A binder for this site on the CENP-V/GFA domain-containing protein from Rhodobacterales faces a mixed chemical problem. Short strands and loops place hydrophobic side chains among serines, arginines and glutamates, so a partner must cover greasy patches while satisfying nearby polar groups. Every structure and outcome here comes from a prediction model, and real binding may differ.

Target sequence: MNSIVSGRCLCGASRYEFSNDVKFAIRCYCRDCQQISGGGHLPQIAVPSEAFSPRGNVKTYQTKSDAGNTVEVSFCGDCGSPLYKATSKMPDVKFLCAGSLAVDLVDEPFQKVFEDCRRVWDM

Starting nanobody: QVQLVESGGGLVQAGGSLRLSCAASGRSFDDYIMGWFRQAPGKERESVAAISTEGGITHYADSVKGRFTISRDNSKNTVYLQMNSLKPEDTAVYYCAAEDVRRYYRDPETQYWGQGTQVTVSS

Predicted structure:
């Protein structure tokens, strides 16, 4: 297992690196996370912000959560792949979109959150 | 494909210092996470230090934290390990390793290793 891990977008123009210090992993069914992933939920891994470094053509979209927190969604400016997000509620972590990770870091199912928003076609 | 060659090993008294170098040849050194590993006789190879592609993130094993410093010079395709306050238990063969951050899930090769350089710390 490597102590520094990477992730990338579909086209390879955008990537990130971080210390393998996963704080927790969640599978979020909220509607915003559905929109971000383009699916029924967004699996994501929380890592310390201070040990996270993005590179390449990354673009950021800023929005507000239902609770009024600022949410920043970062994605590849060339191919649109979602990469990570941040929230003012938890400034010390970055939430990595699990599909962009180069390797699997958690070998157990992610904790489900906002399950009351789950679509009938999703599991 | 990358080839890695370590140098700078040798015999040193406890409390002394050594600086290891690892020269990389081949393409795209800037796209490799670099690391140092070591293996003492009769022991498993262990991670010592790692450094991100542009040097913004480093990681150290607890046993060397505060004594060893990893760095890189991408203009020279070289990664370094400065080893201070050396102890007899640091005696090992030290290996340079590289991991390509551009890989897809279908790529067959993800890590490259050097031949190793011996470090011996006498009492």
């Amino acid at each position: 297992m490597n102590s520094i891990v990477s992730g990338r977008c579909l086209c390879g123009a955008s990537r990130y690196e971080f210390s393998n210090d996963v704080k927790f992993a969640i599978r979020c069914y909220c509607r915003d996370c559905q929109q971000i992933s383009g699916g029924g939920h967004l699996p994501q891994i929380a890592v310390p912000s201070e040990a996270f470094s993005p590179r390449g053509n990354v673009k950021t979209y800023q929005t507000k959560s239902d609770a009024g927190n600022t949410v920043e969604v970062s994605f590849c400016g060339d191919c649109g792949s979602p990469l990570y997000k941040a929230t003012s509620k938890m400034p010390d972590v970055k939430f990595l979109c699990a599909g962009s990770l180069a390797v699997d870091l958690v070998d157990e199912p992610f904790q489900k959150v906002f399950e009351d928003c789950r679509r009938v076609w999703d599991m | 494909q990358v080839q890695l060659v370590e140098s700078g090993g040798g015999l040193v008294q406890a409390g002394g210092s050594l600086r290891l170098s690892c020269a990389a040849s081949g393409r795209s050194f800037d796209d490799y996470i670099m690391g140092w590993f070591r293996q003492a006789p009769g022991k498993e190879r262990e991670s010592v230090a790692a450094i991100s592609t542009e040097g913004g993130i480093t990681h150290y094993a607890d046993s060397v934290k505060g004594r060893f410093t990893i760095s890189r010079d991408n203009s020279k395709n070289t990664v370094y390990l400065q080893m201070n306050s050396l102890k007899p238990e640091d005696t090992a063969v030290y290996y340079c390793a590289a991991e390509d951050v551009r890989r897809y899930y279908r790529d067959p090769e993800t890590q490259y290793w050097g031949q190793g350089t011996q470090v011996t710390v006498s009492s």

Residues are numbered sequentially along each chain, without an antibody numbering scheme. The nanobody is the first working design, and each candidate edits the working design of the moment.

Problem: What follows from changing isoleucine 57 to leucine, threonine 58 to phenylalanine and histidine 59 to tyrosine in CDR2, with valine 101 to tyrosine in CDR3?

Solution: The candidate comes out far behind in the prediction, with no reliable pose. Binder Ile57, His59 and Val101 had rested against target Ile4, Ser3 and Arg15, respectively. The larger rings may crowd the interface, but no single edit can be blamed.

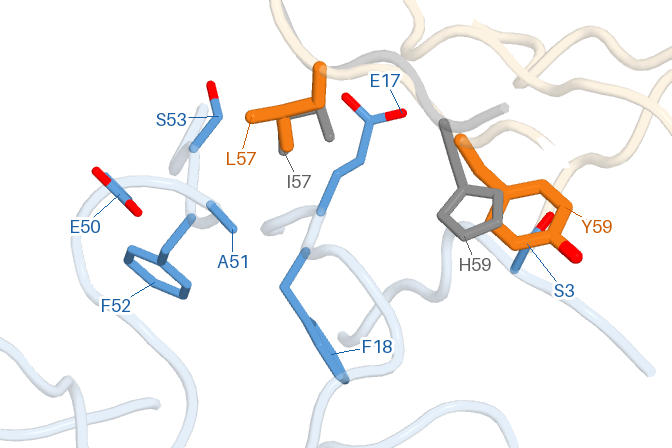
Isoleucine 57 to leucine and histidine 59 to tyrosine near target Ser3, Glu17 and Phe52, with old side chains gray, new ones orange and target residues blue. In every panel, a dashed line is a polar contact in that particular model; the text goes by what most predictions agree on, which may be fewer bonds.

Problem: How does CDR3 respond to tyrosine 104 to aspartate and proline 108 to glutamate?

Solution: Predicted affinity rises, and this becomes the working design. Binder Tyr104 lay against target Arg8, whereas Asp104 only grazes it and Ala102. Position 108 makes no lasting contact either way, but binder Tyr105 gains a backbone hydrogen bond with target Ala102. The loop may settle better, through either edit or both.

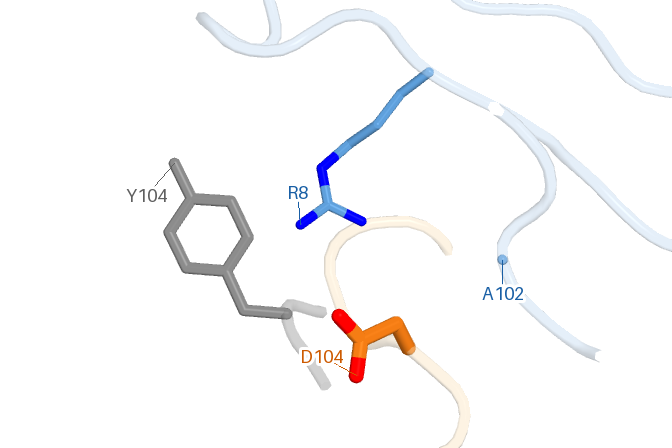
Tyrosine 104 to aspartate beside target Arg8 and Ala102, with the old binder laid onto the new pose.

Problem: What does glycine 56 to aspartate do in CDR2?

Solution: It is predicted to stabilize the complex and is kept. Glycine had no steady contact, while aspartate hydrogen-bonds to target Ser53 and forms a salt bridge with target Arg55, which probably explains the gain. Elsewhere, binder Asp104 now pairs with target Arg8, although binder Arg106 also nears that like charge and binder Asp31 loses its bridge to target Arg15.

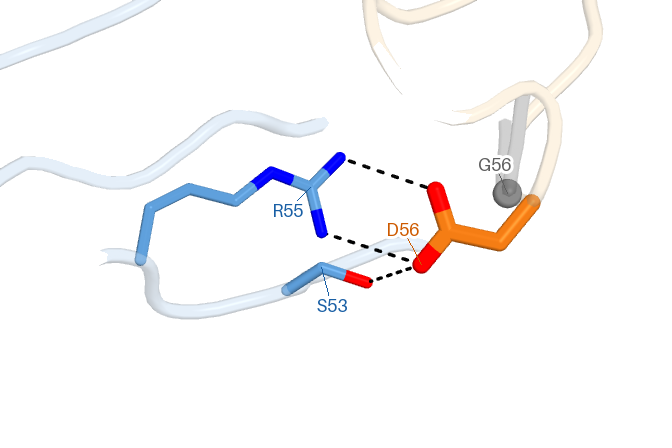
Glycine 56 to aspartate with target Ser53 and Arg55.

Problem: Does histidine 59 to methionine matter in CDR2?

Solution: Predicted affinity is essentially unchanged, so histidine stays. Methionine gives up a hydrogen bond to target Ser3 but spreads its packing to target Ile4 and Ser19, apparently an even trade.

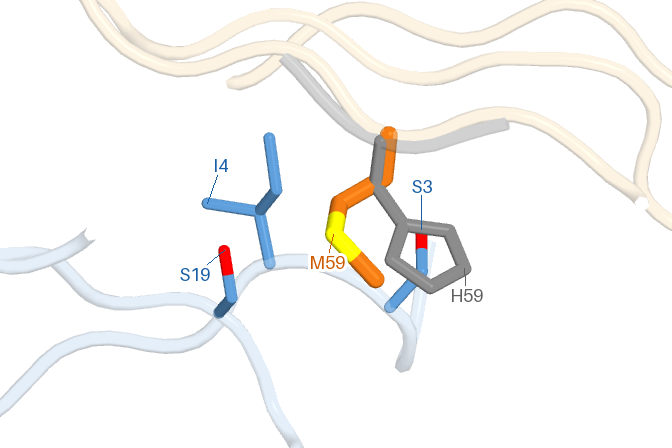
Histidine 59 to methionine near target Ser3, Ile4 and Ser19.

Problem: What is the effect of isoleucine 57 to lysine?

Solution: The edit is expected to reduce affinity and is dropped. Isoleucine packed against target Ile4, Glu17, Ala51 and Phe52. Lysine retains only Ala51 of these and hydrogen-bonds to the backbone of target Glu50, while binder Tyr105 loses its backbone bond. A charged tip seems a poor exchange for nonpolar packing here.

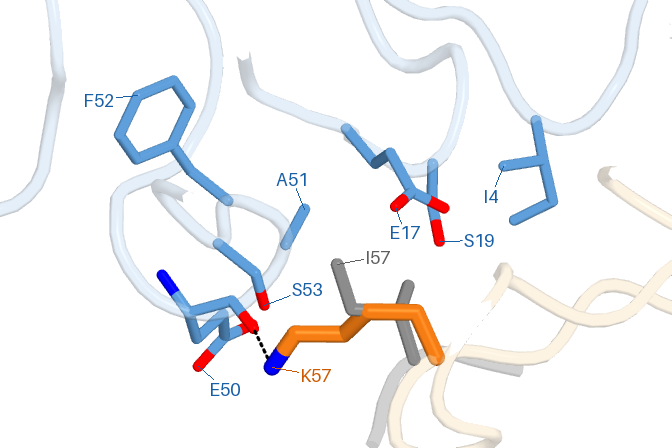
Isoleucine 57 to lysine among target Ile4, Glu50, Ala51 and Phe52.

Problem: What about isoleucine 33 to leucine in CDR1, serine 52 to glutamine and threonine 53 to aspartate in CDR2, and aspartate 104 to glutamine?

Solution: Together they are predicted to impair binding severely, leaving no dependable pose. Binder Thr53 had hydrogen-bonded to target Glu17, which an aspartate could repel, and glutamine cannot reproduce the salt bridge to target Arg8. Either might contribute, as might altered packing at target Ile4.

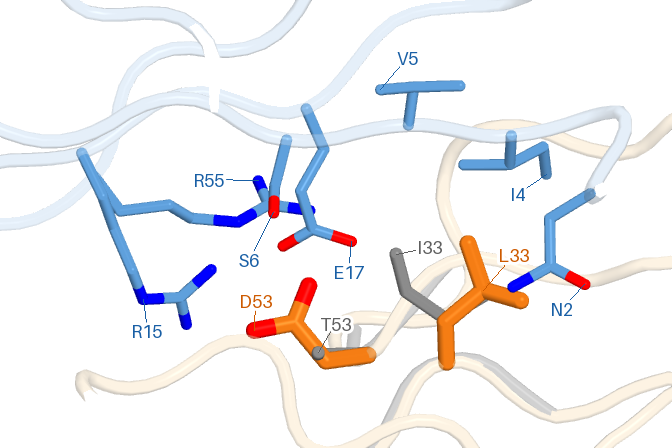
Isoleucine 33 to leucine and threonine 53 to aspartate, laid onto the earlier pose near target Ile4 and Glu17.

Problem: How does isoleucine 57 to methionine fare?

Solution: It comes out about level in the prediction and is not adopted. Methionine keeps contact with target Ile4, Glu17 and Ala51 and exchanges Phe52 for Phe18. A flexible nonpolar chain appears to be an adequate substitute.

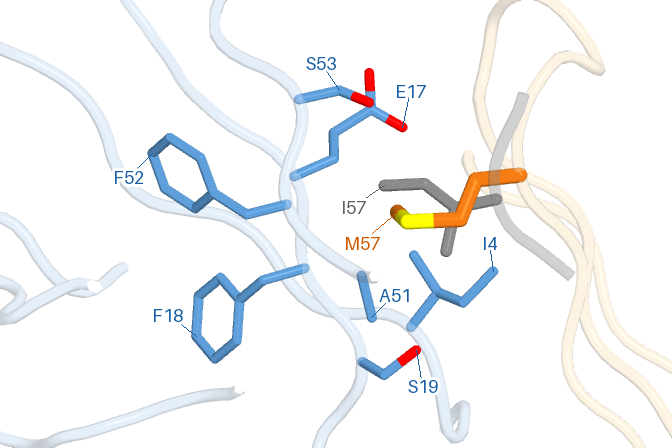
Isoleucine 57 to methionine among target Ile4, Phe18, Ala51 and Phe52.

Problem: And isoleucine 57 to leucine by itself?

Solution: This is expected to enhance affinity and joins the working design. Leucine keeps target Glu17, Ala51 and Phe52, leaving Ile4 and reaching Ser53. Binder His59 now packs against target Ile4, and binder Ile33 against target Glu17. Moving the side chain's branch probably improves the fit, which suggests that leucine alone did not cause the first candidate's setback.

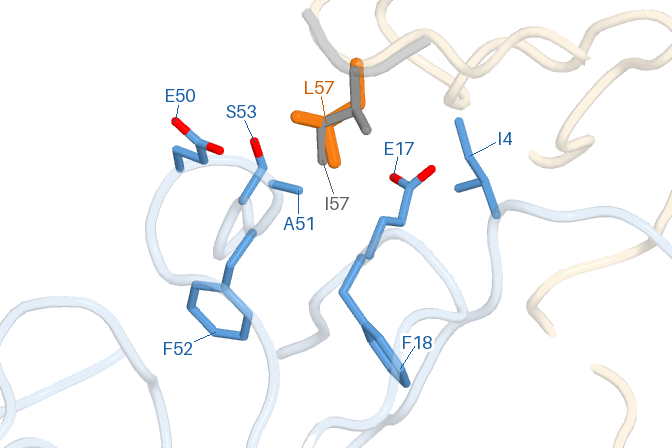
Isoleucine 57 to leucine beside target Ala51, Phe52 and Ser53.

Problem: What happens in CDR2 with alanine 50 to tryptophan and threonine 53 to glutamine?

Solution: The pair is predicted to destabilize the complex greatly, and no convincing pose emerges. Binder Ala50 sat against target Ile4, and binder Thr53 hydrogen-bonded to target Glu17 and Arg55. Both replacements may be too large, though their effects cannot be separated.

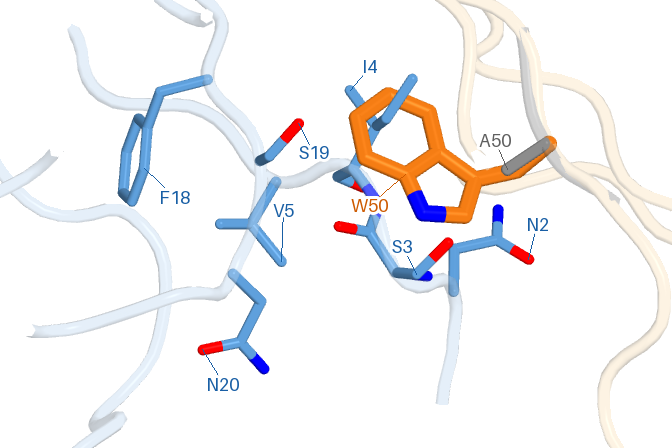
Alanine 50 to tryptophan, laid onto the earlier pose near target Ile4 and Phe18.

Problem: What does aspartate 104 to glycine change?

Solution: Predicted affinity falls, so aspartate remains. Glycine forfeits the salt bridge to target Arg8 and packing on target Ala102, and binder Tyr105 loses its backbone bond. The acid probably both pairs with the arginine and helps position the loop.

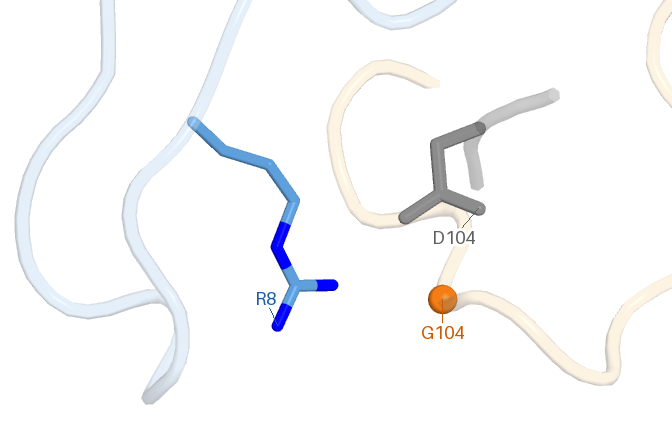
Aspartate 104 to glycine beside target Arg8, with the old binder laid onto the new pose.

Problem: How does CDR3 take glutamate 99 to leucine, aspartate 107 to glycine, threonine 110 to aspartate and glutamine 111 to leucine?

Solution: The candidate comes out ahead in the prediction and becomes the working design. The new residues at most brush the target, and position 111 loses its packing on target Met1. However, binder Tyr105 now packs against target Val5 and hydrogen-bonds to target Ser6, while binder Arg106 no longer sits close to target Arg8. The benefit looks indirect and belongs to the set as a whole.

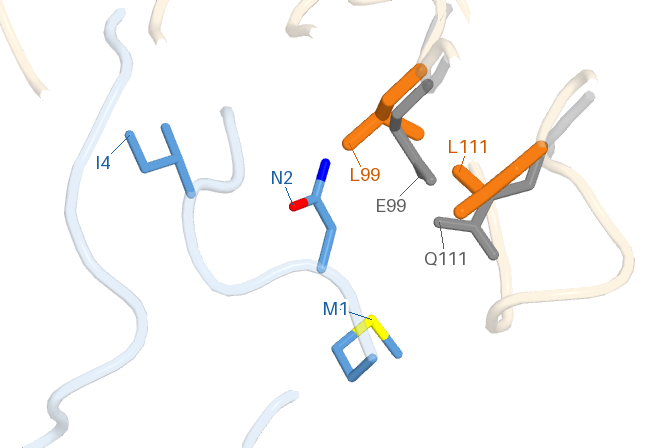
Glutamate 99 to leucine and glutamine 111 to leucine near target Met1, Asn2 and Ile4.

Problem: What comes of aspartate 31 to glutamine in CDR1?

Solution: It is predicted to impair binding and is set aside. Aspartate had no steady contact by this stage, and glutamine only skims target Arg15. Binder Tyr105 loses a hydrogen bond to target Ser6, but the local contacts do not explain the result.

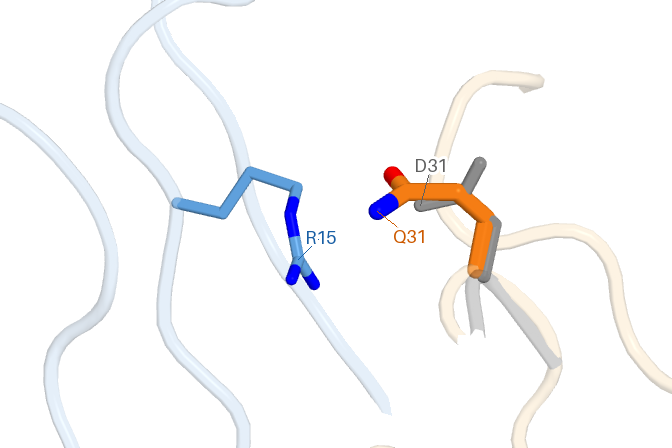
Aspartate 31 to glutamine near target Arg15.

Problem: What results from aspartate 56 to tryptophan, leucine 57 to tyrosine, arginine 103 to tryptophan and aspartate 104 to lysine?

Solution: Predicted affinity falls sharply, and the pose becomes uncertain. The edits remove the acids paired with target Arg55 and Arg8, put a positive charge in place of the latter's partner and add bulk. Any of these could contribute.

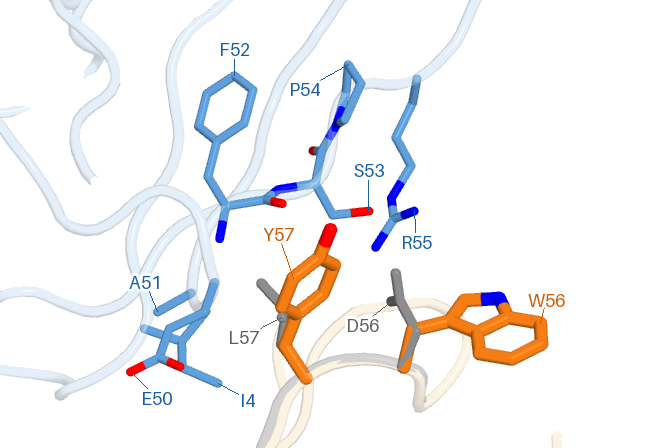
Aspartate 56 to tryptophan and leucine 57 to tyrosine, laid onto the earlier pose near target Phe52, Ser53 and Arg55.

Problem: Where do aspartate 31 to glycine, serine 52 to tyrosine, arginine 106 to phenylalanine and glycine 107 to asparagine lead?

Solution: They are expected to reduce affinity greatly, with no trustworthy pose. None of the original residues touched the target more than lightly, so lost contacts explain little. Tyrosine might not fit beside target Ile4 and Glu17, or the loops might change shape.

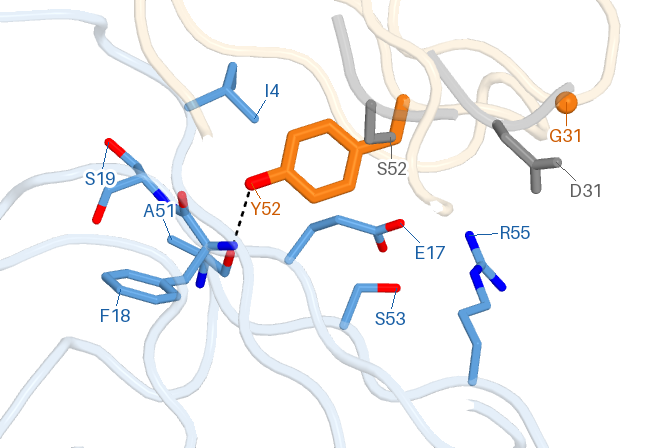
Serine 52 to tyrosine and aspartate 31 to glycine, with target Ile4, Glu17 and Arg55.

Problem: What is the outcome of isoleucine 33 to glycine, isoleucine 51 to threonine, valine 101 to serine and arginine 103 to lysine?

Solution: This candidate comes out far behind in the prediction. Glycine abandons packing on target Ile4, Val5 and Glu17, and binder Ala50 also loses Ile4. Serine replaces packing on target Ser6 and Arg15 with hydrogen bonds, while binder positions 51 and 103 remain peripheral. Lost nonpolar contact is a plausible cause, though no edit is isolated.

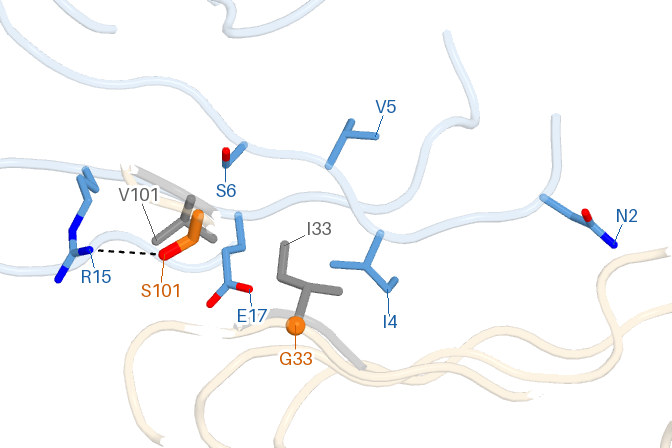
Valine 101 to serine and isoleucine 33 to glycine near target Ile4, Ser6 and Arg15.

The best design overall is the working design, far ahead of the start in the prediction and with a confidently modelled interface. It carries Asp56, Leu57, Leu99, Asp104, Gly107, Glu108, Asp110 and Leu111.

Final nanobody: QVQLVESGGGLVQAGGSLRLSCAASGRSFDDYIMGWFRQAPGKERESVAAISTEGDLTHYADSVKGRFTISRDNSKNTVYLQMNSLKPEDTAVYYCAALDVRRDYRGEEDLYWGQGTQVTVSS

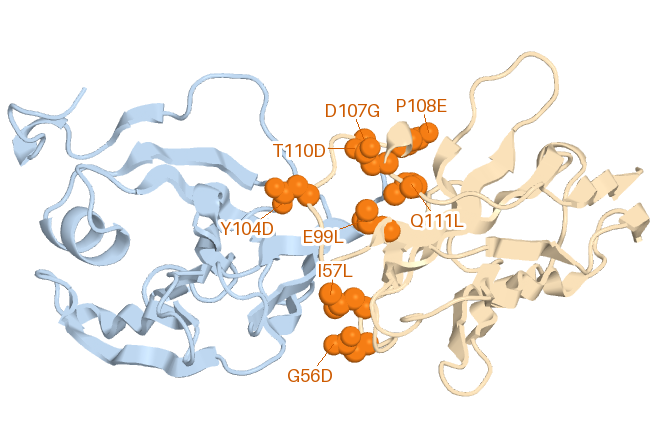
The final complex, with the target pale blue, the binder pale orange and side chains that differ from the start as orange spheres.

The predictions favor acids at binder positions 56 and 104, facing target Arg55 and Arg8, and a nonpolar side chain at 57, preferably leucine, against target Ala51 and Phe52. The favored design also covers target Ile4 with Ile33, Ala50 and His59, bonds Thr53 to target Glu17, pairs Glu54 with target Arg55, and sets Val101 and Tyr105 against target Ser6, though most of these were not varied alone. The predictions argue against lysine at binder position 57, glycine at 104 and glutamine at 31, and, less specifically, against combinations that add bulky rings or strip away nonpolar packing.